Scientist: The target is a bacterial response regulator receiver protein, and its largely helical site mixes acidic side chains with hydrophobic ones. How does a nanobody satisfy both?

Target: MLMADDDVEDCMLATEAFEASGAAGAFSCVKDGIELMEYLSERVRSVAEELPGLILLDLNMPRKDGREALVEIKAEPALKHIPIVILTTSREGRDMTFTREAGANSFITKPDTFDEWVQIMKSLAQRWLAE

Starting nanobody: QVQLVESGGGLVQAGGSLRLSCAASRRDDDIHVRAWFRQAPGKEREFVAKIYLKKGIATYGDSVKGRFTISRDNAEYLVYLQMDSLKPEDTAVYYCAAAKLGYNSETTEGYDYWGQGTQVTVSS

Modelled complex:
């Protein structure tokens, strides 16, 4: 599971919640849309490295934001199959509509408690990373 | 260099309450987690509680969940531990700690800065 988010505490919370969820696999975090696209491009070129099974994508990031990254990923034939879940503080209906139309698989507002973070990670792993 | 100073320790009867404070000597925006640990005589330091400073999200050790509450006042660089329904087994030296990165944050290795400790004694 790969998360793109520039907020250090959200990356820490997500990482610890993924571990506490008991889900199998690795959790990695990149800090913006540029790092996200570089991470994915390296894995497209590598025979030995696997693409992530799920991307958690924040919308508001520096240099390349989540809206731009979503469009680019879904336009790339080697990447467009990867499930993308928006995980953000935004509650804007326009963001929900835009990201759905651009190909996002779900839209989740970041939770306020650690137990909710753990439950989100459990649900995402079961839905997208199970067999 | 951040210095952490605990206060509010003392003697209290079982079933009582006590509030600990941890003051930081300066603001450090790279510190993301503050925590409380405790050490009873002859035992290893035990995780009590932590809080993510910007998000205000807290977690607790199993032995104190429901009885203890961690909170913060970012404007004053203060972190508190409210201890309710105290038991004799809560007797320990209580330490506050701070971390720049929160990984392994229920272990002592996850923390960069430590206070000197304050004694809490709970009598029968």
């Amino acid at each position: 599971m790969l998360m793109a988010d520039d907020d250090v505490e959200d990356c820490m919370l997500a990482t610890e919640a993924f571990e506490a969820s008991g889900a199998a696999g690795a959790f990695s975090c990149v800090k913006d849309g540029i790092e996200l696209m570089e991470y994915l491009s390296e894995r497209v070129r590598s025979v030995a490295e696997e693409l992530p099974g799920l991307i958690l994508l924040d919308l508001n990031m520096p240099r390349k934001d989540g809206r731009e990254a979503l469009v680019e990923i879904k336009a790339e034939p080697a990447l467009k199959h990867i499930p993308i879940v928006i995980l953000t503080t935004s509650r804007e209906g326009r963001d929900m509509t835009f990201t759905r139309e651009a190909g996002a698989n779900s839209f989740i507002t970041k939770p306020d408690t650690f137990d909710e973070w753990v439950q989100i990670m459990k649900s995402l792993a079961q839905r997208w990373l199970a067999e | 260099q951040v210095q952490l100073v605990e206060s509010g320790g003392g003697l209290v009867q079982a079933g009582g309450s006590l509030r600990l404070s941890c003051a930081a000597s300066r603001r450090d925006d790279d510190i993301h987690v503050r925590a409380w640990f405790r050490q009873a005589p002859g035992k290893e330091r035990e995780f009590v509680a932590k809080i993510y400073l910007k998000k205000g999200i807290a977690t607790y050790g199993d032995s104190v969940k429901g009885r203890f509450t961690i909170s913060r006042d970012n404007a004053e660089y203060l972190v508190y531990l409210q201890m309710d329904s105290l038991k004799p087994e809560d007797t320990a030296v209580y330490y506050c700690a701070a971390a720049k990165l929160g990984y392994n944050s229920e272990t002592t290795e996850g923390y960069d800065y430590w206070g000197q400790g304050t004694q809490v004694t709970v009598s029968s």

Colleague: Every binding verdict here comes from a prediction, and the structures too are computed rather than measured. Numbering is sequential along each chain, not an antibody scheme. Initially, the binder's K55 pairs with target D7 and D10, its K50, Y52 and S105 engage target E16, and all three CDR loops meet target M12. Each design is compared with the parent, the best so far.

Scientist: Does L to G at position 53 cost us any binding?

Colleague: Yes, predicted binding falls sharply. This CDR2 leucine only grazes target E9, yet with glycine there is no reliable pose. So slight a contact cannot explain that; perhaps glycine loosens the loop.

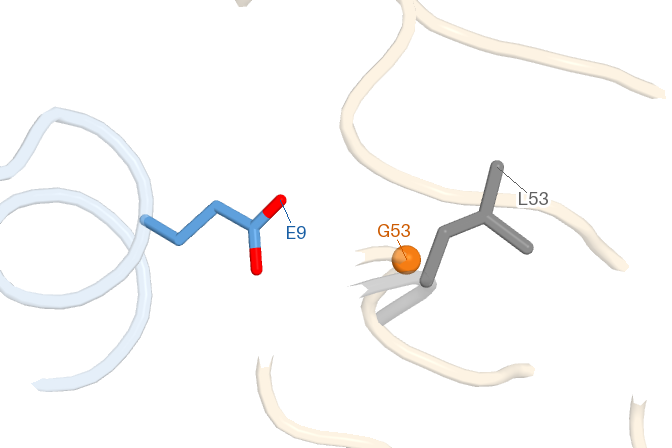
L to G at position 53 near target E9, with the old side chain gray, the new orange and target residues blue. Dashes in these pictures mark polar contacts in a single prediction; only those that persist from model to model count as bonds in the text.

Scientist: With G to S at position 102, does it bind more tightly than the parent?

Colleague: Yes, more tightly in the prediction, so S102 is kept. Both residues merely brush target M12 and E16. Serine may steady CDR3, but the contacts give no explanation.

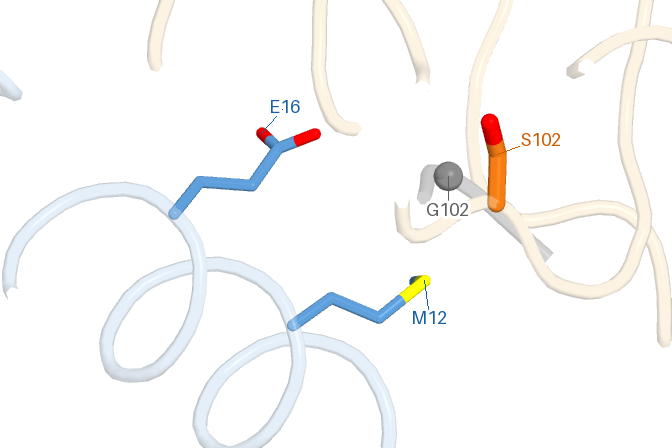
G to S at position 102, with target M12 and E16.

Scientist: What happens if we go with H to R at position 32?

Colleague: Predicted binding gets much weaker. This CDR1 histidine rests against target V8, E9 and M12 and hydrogen-bonds to E9. Arginine loses that bond and the M12 contact, and the binder's S105 loses its backbone bond to target E16. Fit apparently matters more here than positive charge.

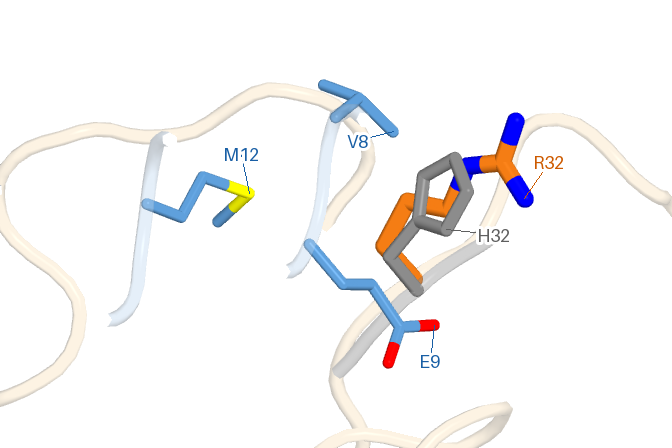
H to R at position 32, with target V8, E9 and M12.

Scientist: Weaker or stronger: K to V at position 55 with T to E at position 59?

Colleague: Far weaker, as modelled, with no dependable pose. In CDR2, valine cannot replace lysine's salt bridges to target D7 and D10, and glutamate puts a charge where threonine lies against target F114. Either could be responsible.

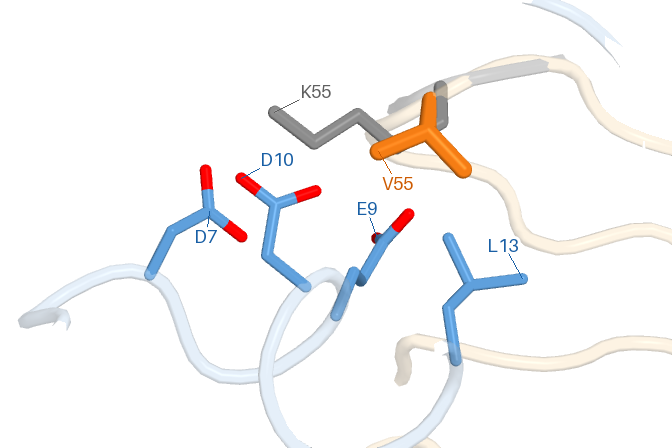
K to V at position 55, overlaid on the parent's pose, with target D7, E9, D10 and L13.

Scientist: Does K to Y at position 55, alone, cost us anything?

Colleague: Yes, a great deal of predicted binding, and again the pose is uncertain. Tyrosine offers bulk but no positive charge, which suggests that the target's two aspartates need a charged partner.

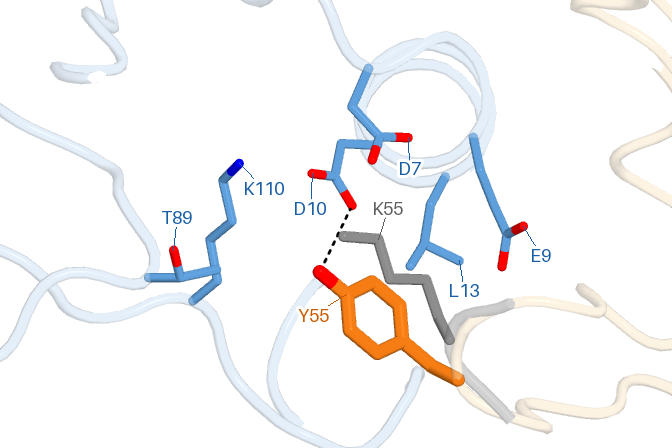
K to Y at position 55, with target D7, E9, D10, L13, T89 and K110.

Scientist: Does Y to I at position 103 give a tighter binder?

Colleague: No, it is predicted to bind less tightly. The CDR3 tyrosine lies on target M12 and T15, whereas isoleucine only skims E16 and E19. The binder's L101 gains contact with M12, but that seemingly cannot replace the broad ring.

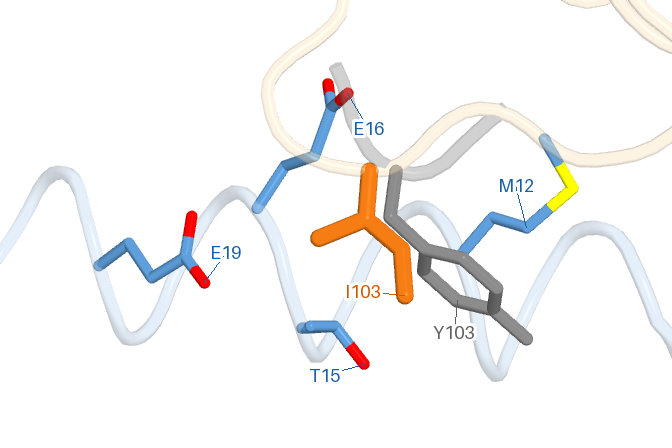
Y to I at position 103, with target M12, T15, E16 and E19.

Scientist: What happens with L to E at position 101?

Colleague: Predicted binding improves, and this becomes the parent. Leucine here in CDR3 hardly reaches target V8 and M12, while glutamate settles against both. Its methylene groups may supply the packing while its charged tip tolerates water.

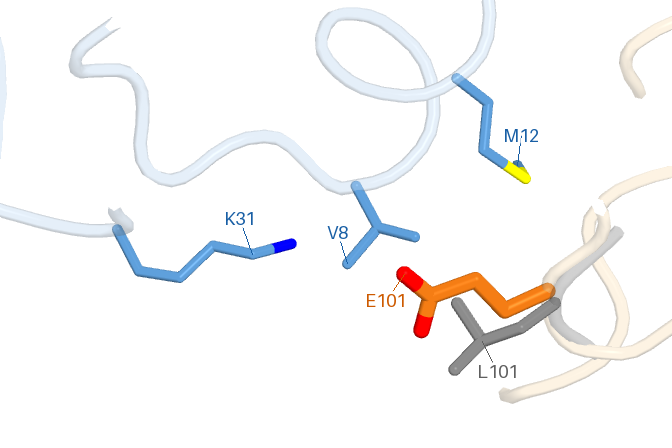
L to E at position 101, with target V8, M12 and K31.

Scientist: Weaker or stronger: I to L at position 57 with Y to N at position 103?

Colleague: Much weaker, by prediction. In CDR2, leucine keeps target L13 and T113 but drops D112 and F114. Asparagine keeps target T15 but gives up C11 and M12. The binder's H32 also loses its bond to target E9, and its E101 loses packing against M12. This design cannot separate the two swaps.

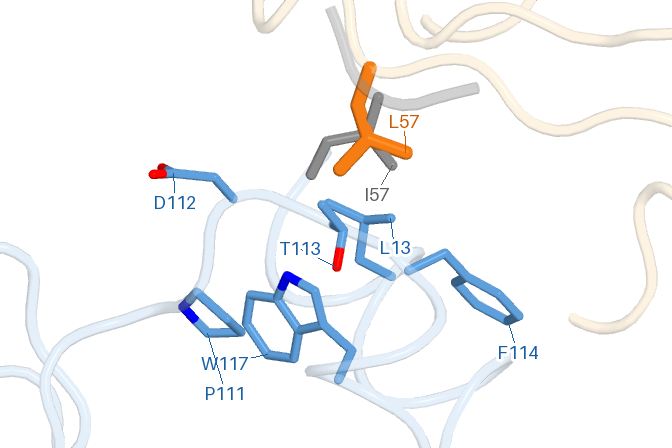
I to L at position 57, with target L13, P111, D112, T113, F114 and W117.

Scientist: Does I to L at position 57 cost anything when paired with T to I at position 59?

Colleague: No, predicted binding holds, and the parent stays. Leucine covers target L13, T113 and F114, and isoleucine meets F114 as threonine does. That points toward N103 as the previous design's problem, though I59 could be compensating here.

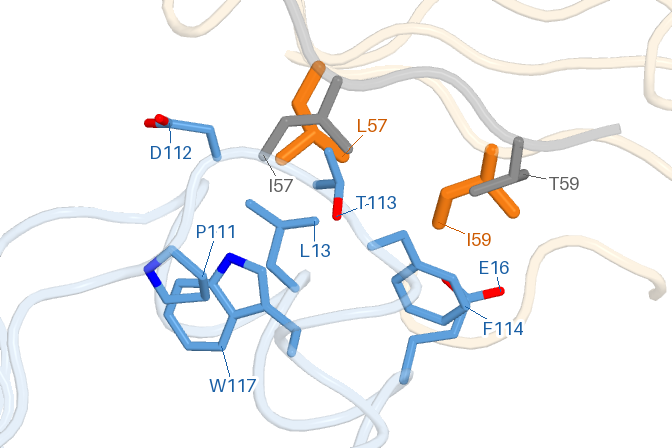
I to L at position 57 and T to I at position 59, with target residues including L13, T113 and F114.

Scientist: Take H to Y at position 32, S to D at position 102 and Y to L at position 103. Is binding tighter?

Colleague: No, it is expected to be far looser. Y32 preserves the packing but lacks the hydrogen bond to target E9, and L103 retains only target M12. D102 no longer touches target E16, possibly through repulsion, and the binder's S105 loses its backbone bond there. No single swap can be blamed.

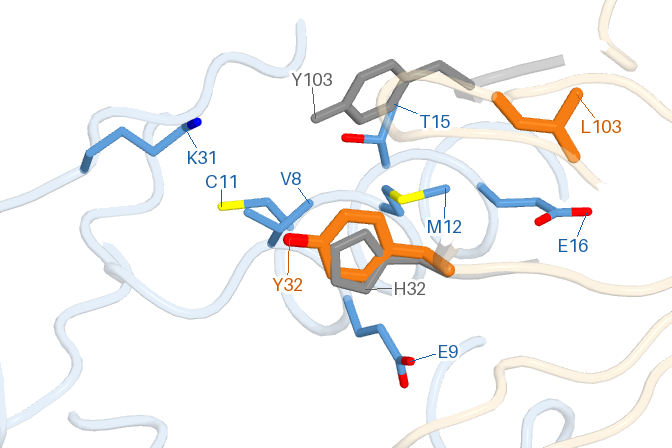
H to Y at position 32 and Y to L at position 103, with target residues including V8, E9, M12 and T15.

Scientist: What happens with V to I at position 33 and L to I at position 53?

Colleague: Computed binding improves, and both carry forward. The contacts don't say why: position 33 in CDR1 loses its contact with target M12, and position 53 still just grazes target E9.

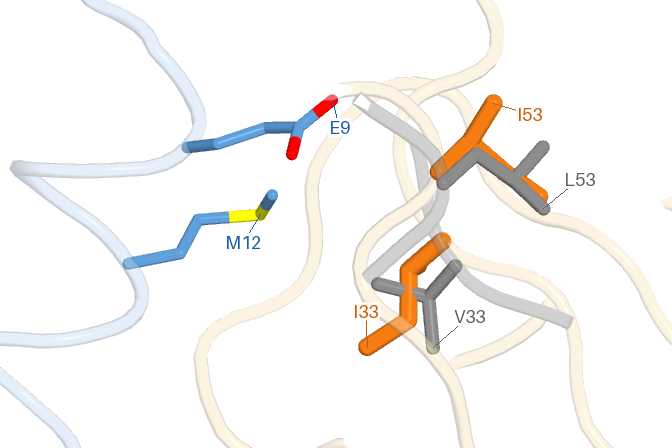
V to I at position 33 and L to I at position 53, with target E9 and M12.

Scientist: Weaker or stronger: S to A at both positions 102 and 105?

Colleague: Weaker, in the prediction. Position 105 in CDR3 loses its side-chain and backbone hydrogen bonds to target E16, and position 102 stops brushing it. The binder's E106 now sits near that like charge, while its E101 loses target V8, M12 and the salt bridge to K31 that it has in this parent. The hydroxyls may help position the whole loop.

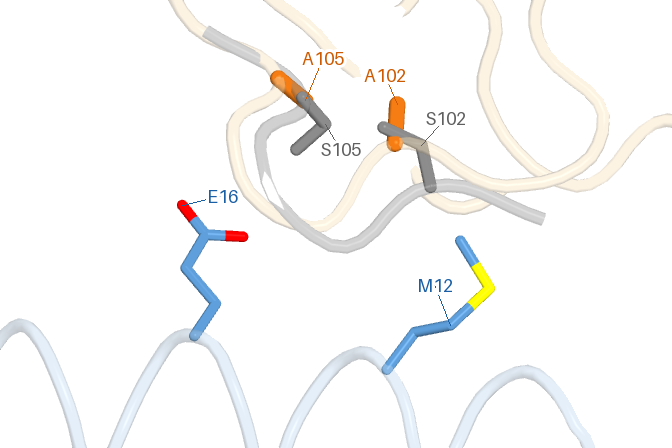
S to A at positions 102 and 105, with target M12 and E16.

Scientist: Is there a cost to I to L at position 53, E to N at position 101 and T to K at position 107?

Colleague: Yes, predicted binding drops. Asparagine trades the packing on target V8 and M12 and the K31 salt bridge for a faint touch on M12, and the binder's H32 loses its bond to target E9. Position 53 still skims E9, and 107 has no lasting contact either way. Position 101 is the likeliest cause, but it isn't isolated.

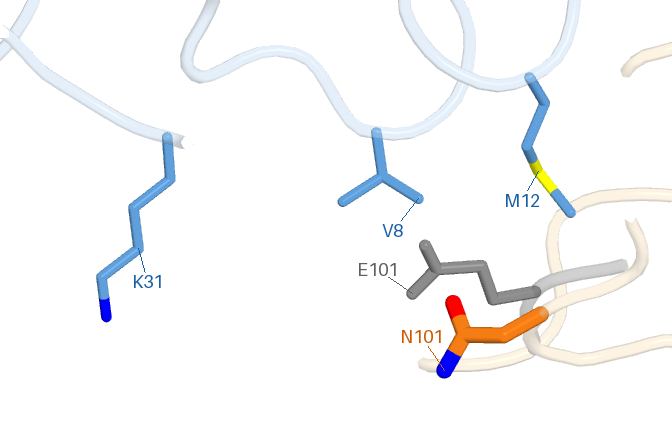
E to N at position 101, with target V8, M12 and K31.

Scientist: Does K to S at position 54 make it bind more tightly?

Colleague: No, about as tightly, as modelled, so the parent stays. Serine keeps this CDR2 position's backbone bond to target E9 and replaces packing with a side-chain hydrogen bond, while the binder's E101 loses its bridge to target K31. Lysine's charge seems dispensable here.

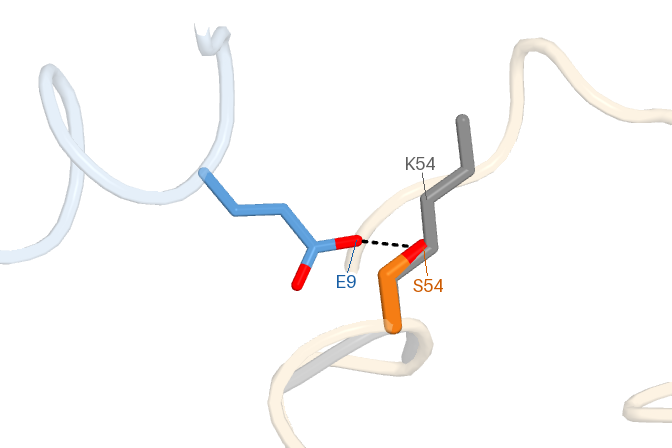
K to S at position 54, with target E9.

Scientist: What happens with H to Y at position 32, K to I at position 55 and Y to V at position 103?

Colleague: Predicted binding gets far weaker, with no trustworthy pose. The swaps remove the histidine bonded to target E9, the charge facing D7 and D10, and the ring on M12 and T15. Each plausibly contributes.

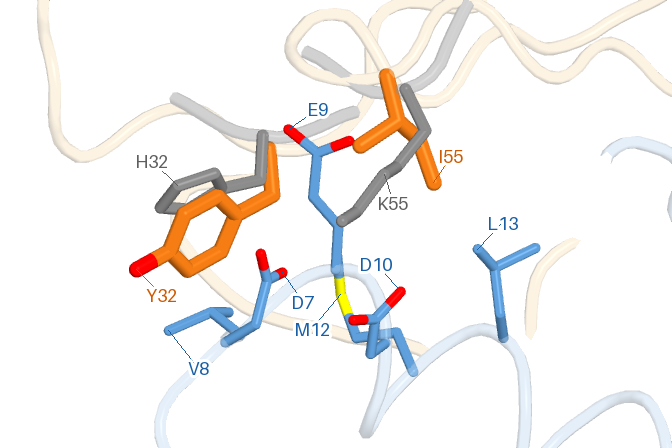
K to I at position 55 and H to Y at position 32, overlaid on the parent's pose, with target D7, V8, E9, D10, M12 and L13.

Scientist: Weaker or stronger: I to M at position 33, K to N at position 54 and K to Y at position 100?

Colleague: Stronger, by prediction, and all three are kept. Methionine reaches target M12, and asparagine adds a side-chain hydrogen bond to target E9 while retaining the backbone bond and packing. Position 100 in CDR3 has no stable contact before or after, and the binder's E101 loses its bridge to target K31. The new contacts may explain the gain, but the credit can't be divided.

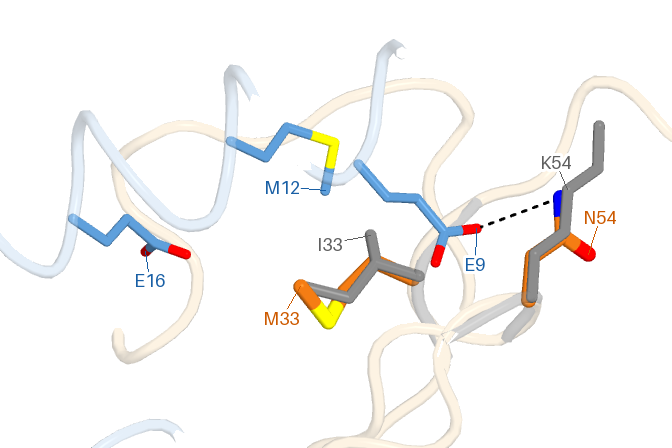
K to N at position 54 and I to M at position 33, with target E9, M12 and E16.

Scientist: Which design is best overall?

Colleague: That one, with a confidently modelled interface and far better predicted binding than the start. It carries M33, I53, N54, Y100, E101 and S102.

Final nanobody: QVQLVESGGGLVQAGGSLRLSCAASRRDDDIHMRAWFRQAPGKEREFVAKIYINKGIATYGDSVKGRFTISRDNAEYLVYLQMDSLKPEDTAVYYCAAAYESYNSETTEGYDYWGQGTQVTVSS

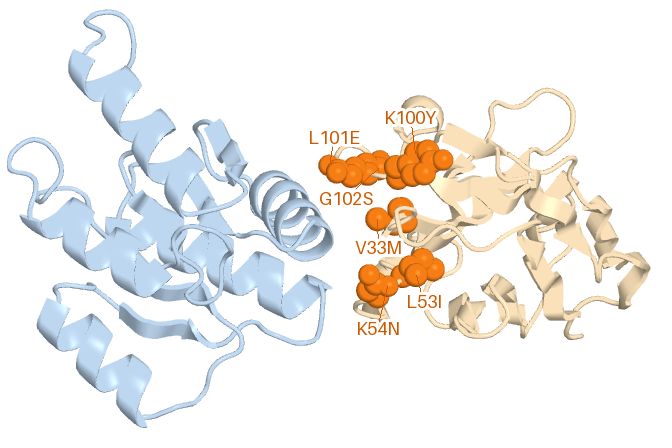
The final complex, target pale blue and binder pale orange, with side chains that differ from the start as orange spheres.

Scientist: So what does this target want from a binder?

Colleague: The predictions favor well-placed partners for its acids: binder K55 for target D7 and D10, binder H32 and N54 for target E9, and binder K50, Y52 and S105 for target E16. They also favor surrounding target M12 with the binder's aromatic Y52 and Y103, flexible M33 and E101, and covering target F114 with an aliphatic residue at 57 and threonine or isoleucine at 59. Serine is favored at 102.

They argue against glycine at 53, an uncharged residue at 55, arginine or probably tyrosine at 32, smaller side chains at 103, and removing both hydroxyls at 102 and 105. Even on this acidic surface, positive charge appears to help only where it fits.